# Reshaping a minibinder for a 2Fe-2S ferredoxin-type protein

The starting design was an 85-residue helical minibinder, and its target was a 2Fe-2S ferredoxin-type domain-containing protein from Acidobacteriota.

Target sequence: MSEQTCPPPPVSETSPSQSDLRDLLDPYERLVPIEIVGKPVEVPEKNRLLRCFQYLSLNTISYGDFCWNGDCTNCQVWYHTEGQSKDDDRTGLSCRMDVIEGMVITSMSPFIKLDRITK

Starting binder: GERLRRELRYFLEYAREVLRRQGFPVYETLDELFRRLRRNPDQGYFIFKQYVEAGGEVSPEMREVFRDMFRDHPRLLRSFERLVQ

Folding the sequences together gives this model.
């Protein structure tokens, strides 16, 4: 029988744009400094940490395997904040926590791939 | 019904090819891919947006499927509503 009589639209070379992401970010007025595995970066204030990762590395987070609701652990990070010893790292799910200015992320789930940071 | 199933199949075939081209190859069935996208609504949204912009057809019934997928994600839902209005 005919299998492919009405094919789907052709896939173009398009990918998510930063404009598309901007619509999903919570409103912010500035970028804040954080450190990710030894690399200083700047990310949008007042946003979920996983959205900040998406801001830094749009394709790898957008096409990555994340639930965005805390049901999986694929977005897990270990971190400390200013004034803490690095021996007192906390853990959190980056899809459920907001970025903290000055936070130092010391390790992350291997599902979190950030171009020019984790590769 | 049948129209919705056909529209979803077209979308899922599109999604599989998008993911393959982006370095995230899909080895599961289309039904399993759909369940994966339901669990990953952010990815579902970006692929759905690409599908619509590429000229994919979206019936009212298909809109309801994706609206339900985004119900607990207010910014995704708002962006979705603007896209399909």
């Amino acid at each position: 029988m005919s299998e492919q009589t009405c094919p789907p639209p052709p896939v173009s070379e398009t990918s998510p744009s930063q404009s598309d992401l901007r619509d999903l970010l919570d409103p912010y007025e500035r970028l804040v400094p954080i450190e990710i595995v030894g690399k200083p970066v700047e990310v949008p204030e007042k946003n979920r940490l996983l959205r900040c990762f998406q801001y830094l590395s749009l394709n790898t987070i957008s096409y990555g395997d994340f639930c965005w609701n805390g049901d999986c652990t694929n977005c897990q990070v270990w971190y400390h904040t200013e004034g803490q010893s690095k021996d007192d790292d906390r853990t959190g799910l980056s899809c459920r926590m907001d970025v903290i200015e000055g936070m130092v992320i010391t390790s992350m789930s291997p599902f979190i791939k950030l171009d020019r940071i984790t590769k | 019904g049948e129209r919705l199933r056909r529209e979803l199949r077209y979308f899922l075939e599109y999604a599989r090819e998008v993911l393959r081209r982006q370095g995230f190859p899909v080895y599961e069935t289309l039904d399993e891919l759909f369940r994966r996208l339901r669990r990953n609504p952010d990815q579902g949204y970006f692929i759905f947006k690409q599908y619509v912009e590429a000229g994919g057809e979206v019936s009212p019934e298909m809109r309801e499927v994706f609206r339900d997928m985004f119900r607990d994600h207010p910014r995704l839902l708002r962006s979705f509503e603007r896209l399909v209005q």

Every structure and binding outcome here was computed, with no experiment behind it.

The binder's helix 1 lay along the target's proline-rich N-terminal loop, with Y10, Y14, E17 and R21 following it from C6 to E13. Binder residues V18, L19, Q22, F24 and Q43 gathered around target Y63. On helix 3, D42 formed a salt bridge with target R51, and F46 rested against target P16, D20 and L24. From helix 5, R75 and R82 paired with target D26 and D23.

Each step mutated the best design so far, called the parent.

## Step 1: D42→V

Predicted binding by the D42→V variant trailed that of the parent. The aspartate had paired with target R51, hydrogen-bonded to Q54 and leaned on W68. Valine kept W68 and reached target S62, but its hydrocarbon side chain could make neither polar interaction, which probably explained the drop.

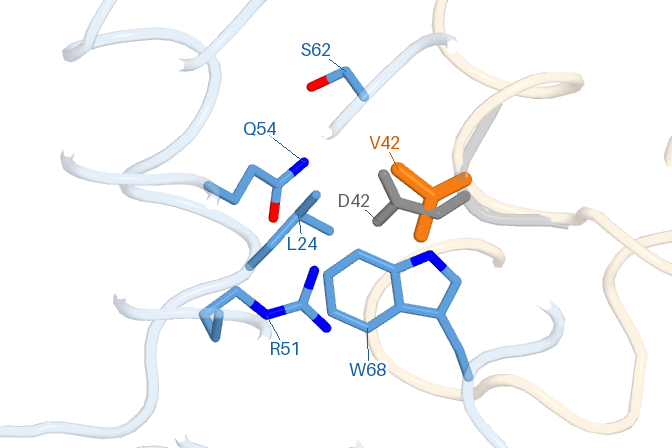
D42→V, with the old side chain in gray, the new one in orange, and target residues including R51, Q54 and W68 in blue. Only one of the repeated predictions is pictured each time, with dashes for its possible hydrogen bonds; the discussion ignores those that don't recur across predictions.

## Step 2: Q22→M/F24→L

The Q22→M/F24→L binder was predicted to bind more weakly than the parent. Both new side chains, on helix 1 and the following loop, still touched target Y63, but methionine gave up glutamine's hydrogen bond to target N59. Either that loss or the removal of an aromatic ring beside Y63 could have been responsible.

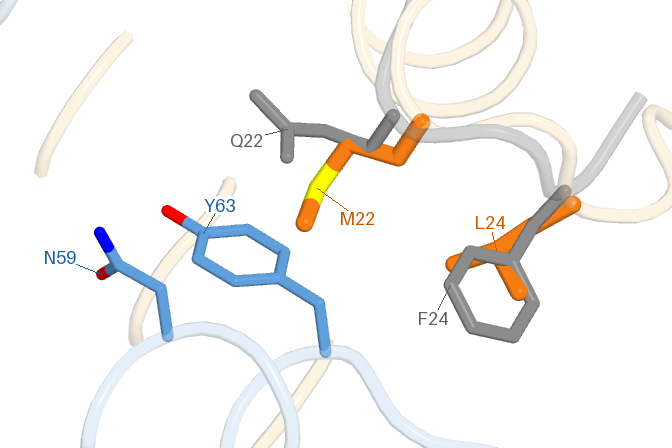
Q22→M/F24→L near target N59 and Y63, with the old binder laid onto the new pose.

## Step 3: Y14→E/R39→M

In the Y14→E/R39→M variant, the modelled interaction was greatly weakened, and the binder could not be placed reliably. Y14 had covered target P9 and V11, whereas R39 on helix 2 had only grazed target F66 and C67. A carboxylate seemed a poor substitute for a ring on that nonpolar stretch, though neither mutation was tested alone.

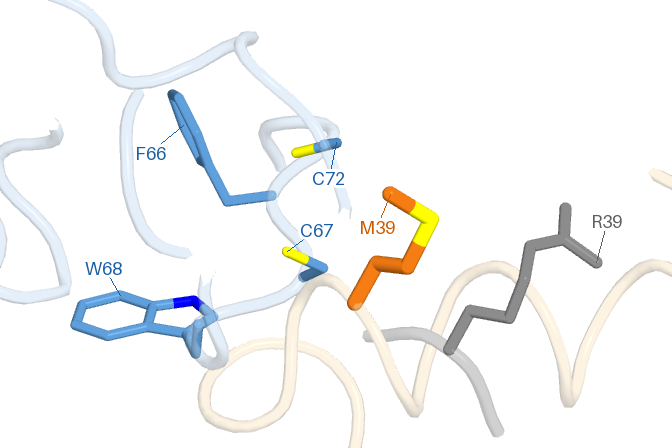
R39→M near target F66, C67 and W68, with the variant laid onto the parent's pose.

## Step 4: R75→L/S79→R

By the model's reckoning, R75→L/S79→R was a far weaker binder than the parent. Leucine kept contact with target L24 but lost the salt bridge to D26 and the hydrogen bond to L25's backbone. One turn along helix 5, the new R79 bonded to the backbone of target D23, which serine had merely brushed. Moving the positive charge apparently did not replace what R75 had supplied.

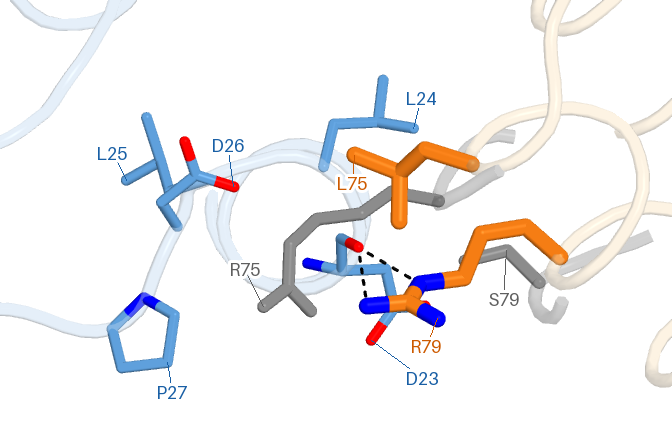
R75→L/S79→R beside the target stretch from D23 to P27.

## Step 5: E17→R

With E17→R, the binder was predicted to hold the target less firmly. Glutamate had touched target V11, and arginine added contact with P8 and a hydrogen bond to P9's backbone. However, binder R21 lost its bond to the V11 backbone, and binder F46 lost target D20. The new contacts may have been worth less than those that disappeared.

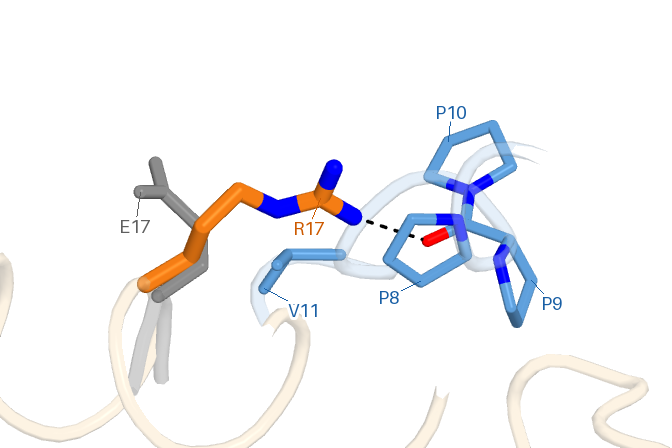
E17→R alongside target P8, P9, P10 and V11.

## Step 6: Q50→R

Computed binding by the Q50→R variant surpassed that of the parent. On helix 3, glutamine had hydrogen-bonded to target Y63 and the backbone of T14, while arginine only skimmed that region. The gains appeared on helix 1, where V18 and R21 now touched target T14 and Q22 hydrogen-bonded to it. The mutation may have let the target's loop settle against that helix. Q50→R was carried forward.

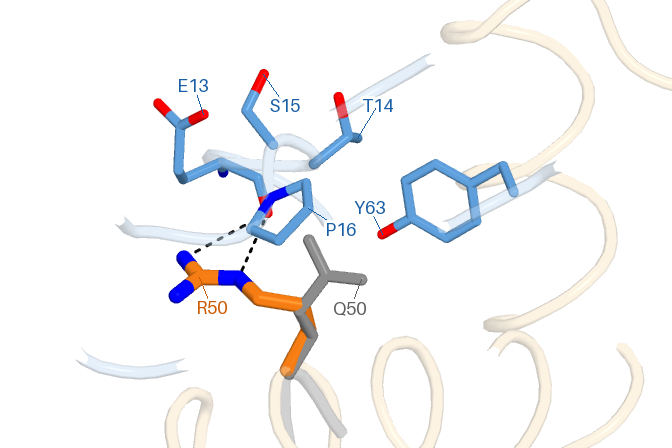
Q50→R with target E13, T14, S15 and Y63.

## Step 7: D42→T/R82→Q

The D42→T/R82→Q binder was expected to bind far more weakly than its new parent. Threonine hydrogen-bonded to target R51 and W68, but lacked aspartate's charge and its bond to target Q54. Q82 made no lasting contact where arginine had paired with target D23. Removing salt bridges at separate sites was the likely cost.

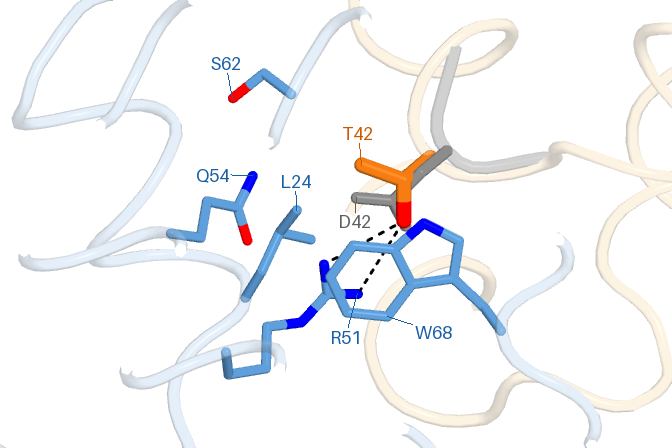
D42→T among target R51, Q54, S62 and W68.

## Step 8: E17→R

In the E17→R variant, now built alongside R50, the predicted interaction was sharply weakened. This time arginine simply touched target V11, as glutamate had. Binder Y10 lost target P7, and binder V18 and Q22 lost their recently gained contacts with target T14. As in step 5, the harm seemed to fall on other residues' contacts with the loop.

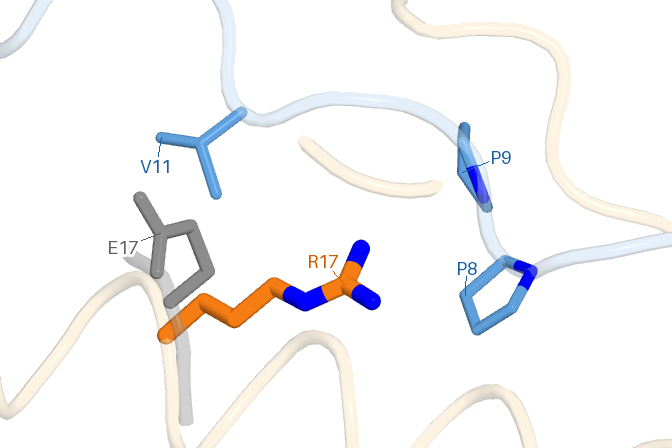
E17→R next to target P8, P9 and V11.

## Step 9: P41→L/R75→Y

The model rated P41→L/R75→Y a far weaker binder than the parent. Position 41, at the start of helix 3, exchanged glancing contacts with target F66 and C67 for equally faint ones with W68 and N69. Y75 lay against target D26 without arginine's salt bridge and no longer touched target L24. The lost charge pair echoed step 4, although removing the proline may also have mattered.

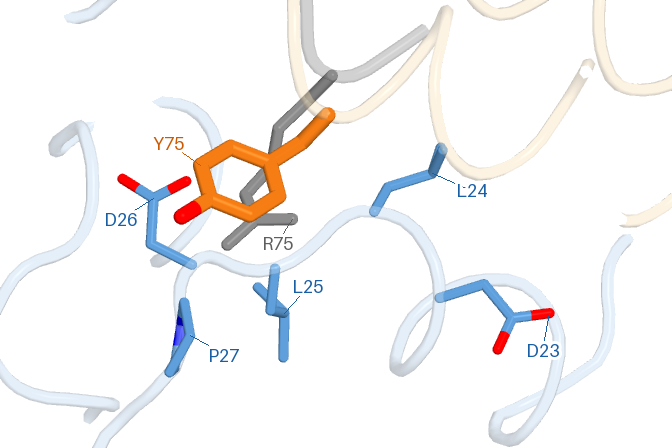
R75→Y near target L24, L25 and D26.

## Step 10: R21→L/D42→A

With R21→L/D42→A, the binder held the target far less firmly in the prediction, and no dependable arrangement emerged. Leucine could not reproduce R21's hydrogen bond to the backbone of target V11, nor alanine D42's links to target R51 and Q54. Both losses plausibly contributed.

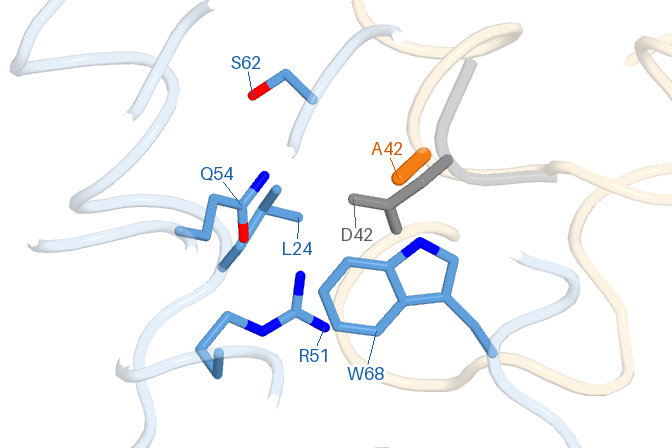
D42→A with target R51, Q54 and W68.

## Step 11: Y14→F/P41→W

Predicted binding by Y14→F/P41→W fell far behind that of the parent. Phenylalanine kept tyrosine's contacts with target P9 and V11, and tryptophan settled against target W68 and N69, where proline had hardly engaged the target. The contacts did not explain this result.

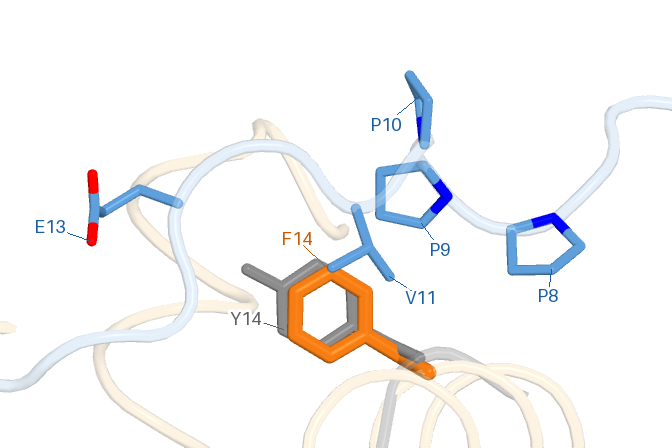
Y14→F beside target P8, P9, P10 and V11.

## Step 12: R21→W/F24→Y

The R21→W/F24→Y binder was computed to bind much more weakly than the parent. Y24 stayed on target Y63 and G64 and added a hydrogen bond to T60's backbone. W21 still touched target V11 but lost arginine's backbone bond there and its contact with T14. Binder Y14, E17 and V18 also shed contacts with the loop, suggesting a poorer fit along helix 1.

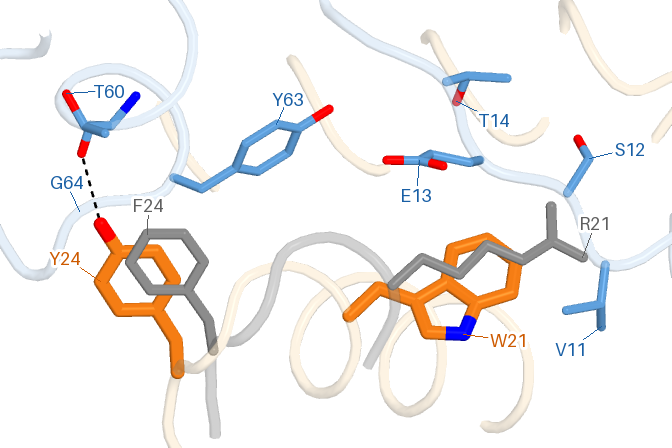
R21→W/F24→Y with target V11, T14, T60, Y63 and G64.

## Step 13: L30→R/L76→N

In the L30→R/L76→N variant, the modelled interaction was strengthened. Position 30 on helix 2 had no persistent target contact before or after. On helix 5, leucine's packing against target L24 gave way to asparagine's light touch on L24 and R51. Elsewhere, binder P41 met target W68, binder Q43 bonded to the backbone of target G64, and binder N40 switched its bond from G64 to target F66. The benefit may have been indirect and could not be assigned to either mutation. Both joined the parent.

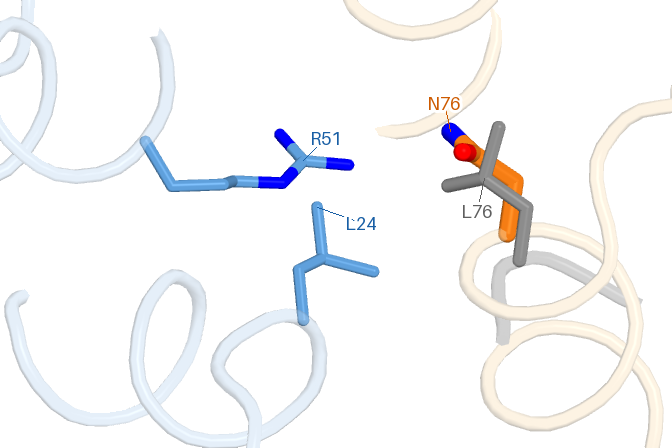
L76→N near target L24 and R51.

## Step 14: F24→Q/F46→Y

By the model's estimate, F24→Q/F46→Y was about as good a binder as the parent. Q24 traded packing against target Y63 for a hydrogen bond to its backbone. Y46 lost Y63 but retained target P16, D20, L24 and S62, so its ring appeared to do much the same job. The parent stayed unchanged.

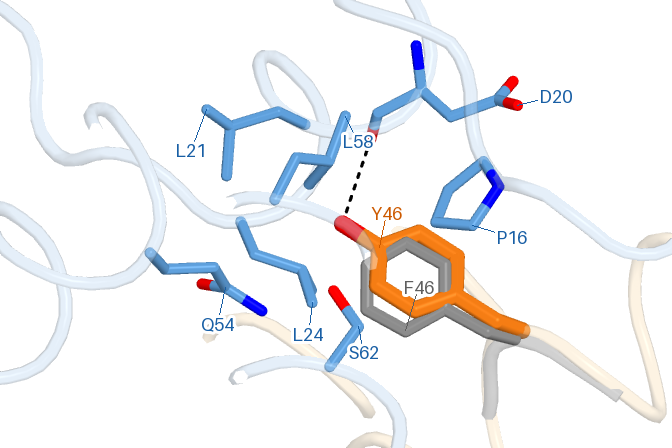
F46→Y among target P16, D20, L24 and S62.

## Step 15: V18→Q/D42→E

With V18→Q/D42→E, the binder's predicted hold was far looser. Glutamate preserved aspartate's interactions with target R51, Q54 and W68. Q18 kept target Y63 but lost V11 and T14, and binder R21 and Q22 also let go of T14. A polar residue may have fitted valine's site poorly. The longer acid could have contributed too, and binder R75 now sat near the like-charged target R51.

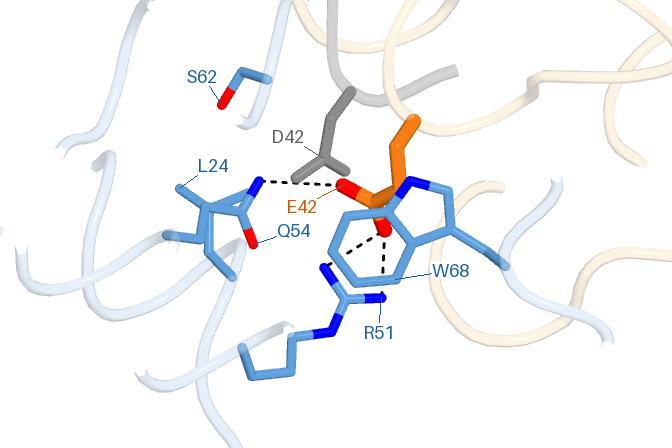
D42→E with target R51, Q54 and W68.

## Step 16: K49→M/E57→K

Modelled binding by K49→M/E57→K exceeded that of the parent. On helix 3, methionine stayed against target D20 while giving up lysine's salt bridges to D20 and D23. Loop residue 57 touched target C6 before and after. Binder F46 gained target L21, and binder E53 no longer sat close to the like-charged D20. Those changes may have outweighed the lost bridges and some lost helix 1 packing. Both mutations were kept, their separate effects unknown.

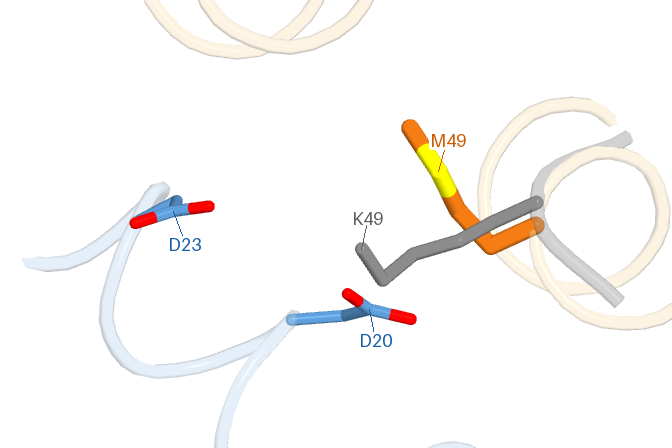
K49→M beside target D20 and D23.

## Step 17: E17→L/Q22→F

The E17→L/Q22→F binder was predicted to bind far more weakly than the parent. Leucine scarcely reached target V11, which glutamate had rested on. Phenylalanine lay against target N59 and Y63 but could not make glutamine's hydrogen bonds to T14, S15 and N59. Losing that network was a plausible cause, though binder F46 also lost target L21 and binder E53 again approached target D20.

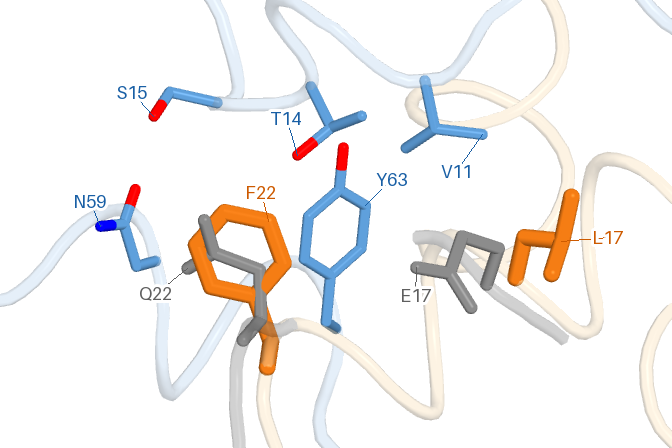
E17→L/Q22→F with target V11, T14, S15, N59 and Y63.

## The final design: L30→R/K49→M/Q50→R/E57→K/L76→N

The best design came from step 16 and included the mutations from steps 6 and 13. It was predicted to bind far better than the start, with a confidently modelled interface.

Final binder: GERLRRELRYFLEYAREVLRRQGFPVYETRDELFRRLRRNPDQGYFIFMRYVEAGGKVSPEMREVFRDMFRDHPRNLRSFERLVQ

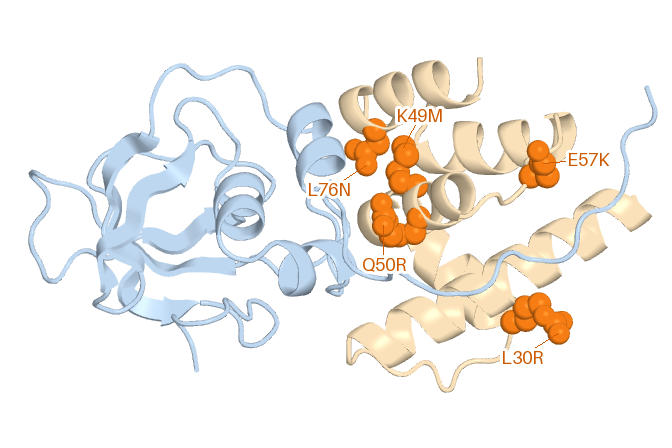
The final complex, with the target in pale blue, the binder in pale orange and the side chains that differ from the start as orange spheres.

## What this target wants from a binder

Along the target's N-terminal loop, the predictions favored designs with aromatic Y10 and Y14 against the prolines, a compact nonpolar V18, and hydrogen bonds from R21 and Q22. An aromatic ring at binder position 46 covered the patch around target L24, while binder L19, F24, Q43 and I47 surrounded target Y63.

The clearest charge preference was for aspartate at binder position 42, facing target R51 and Q54. Arginines at 75 and 82, opposite target D26 and D23, also appeared useful, though that evidence came from paired mutations. Some polar contacts were dispensable, since predicted binding improved in variants lacking K49's salt bridges or Q50's hydrogen bonds.

The predictions disfavored arginine at binder position 17 and every variant that replaced D42. Paired mutations that replaced Y14, R21, Q22, P41 or R75 also consistently fared worse. Overall, they favored keeping those residues and preserving helix 1's contacts with target T14.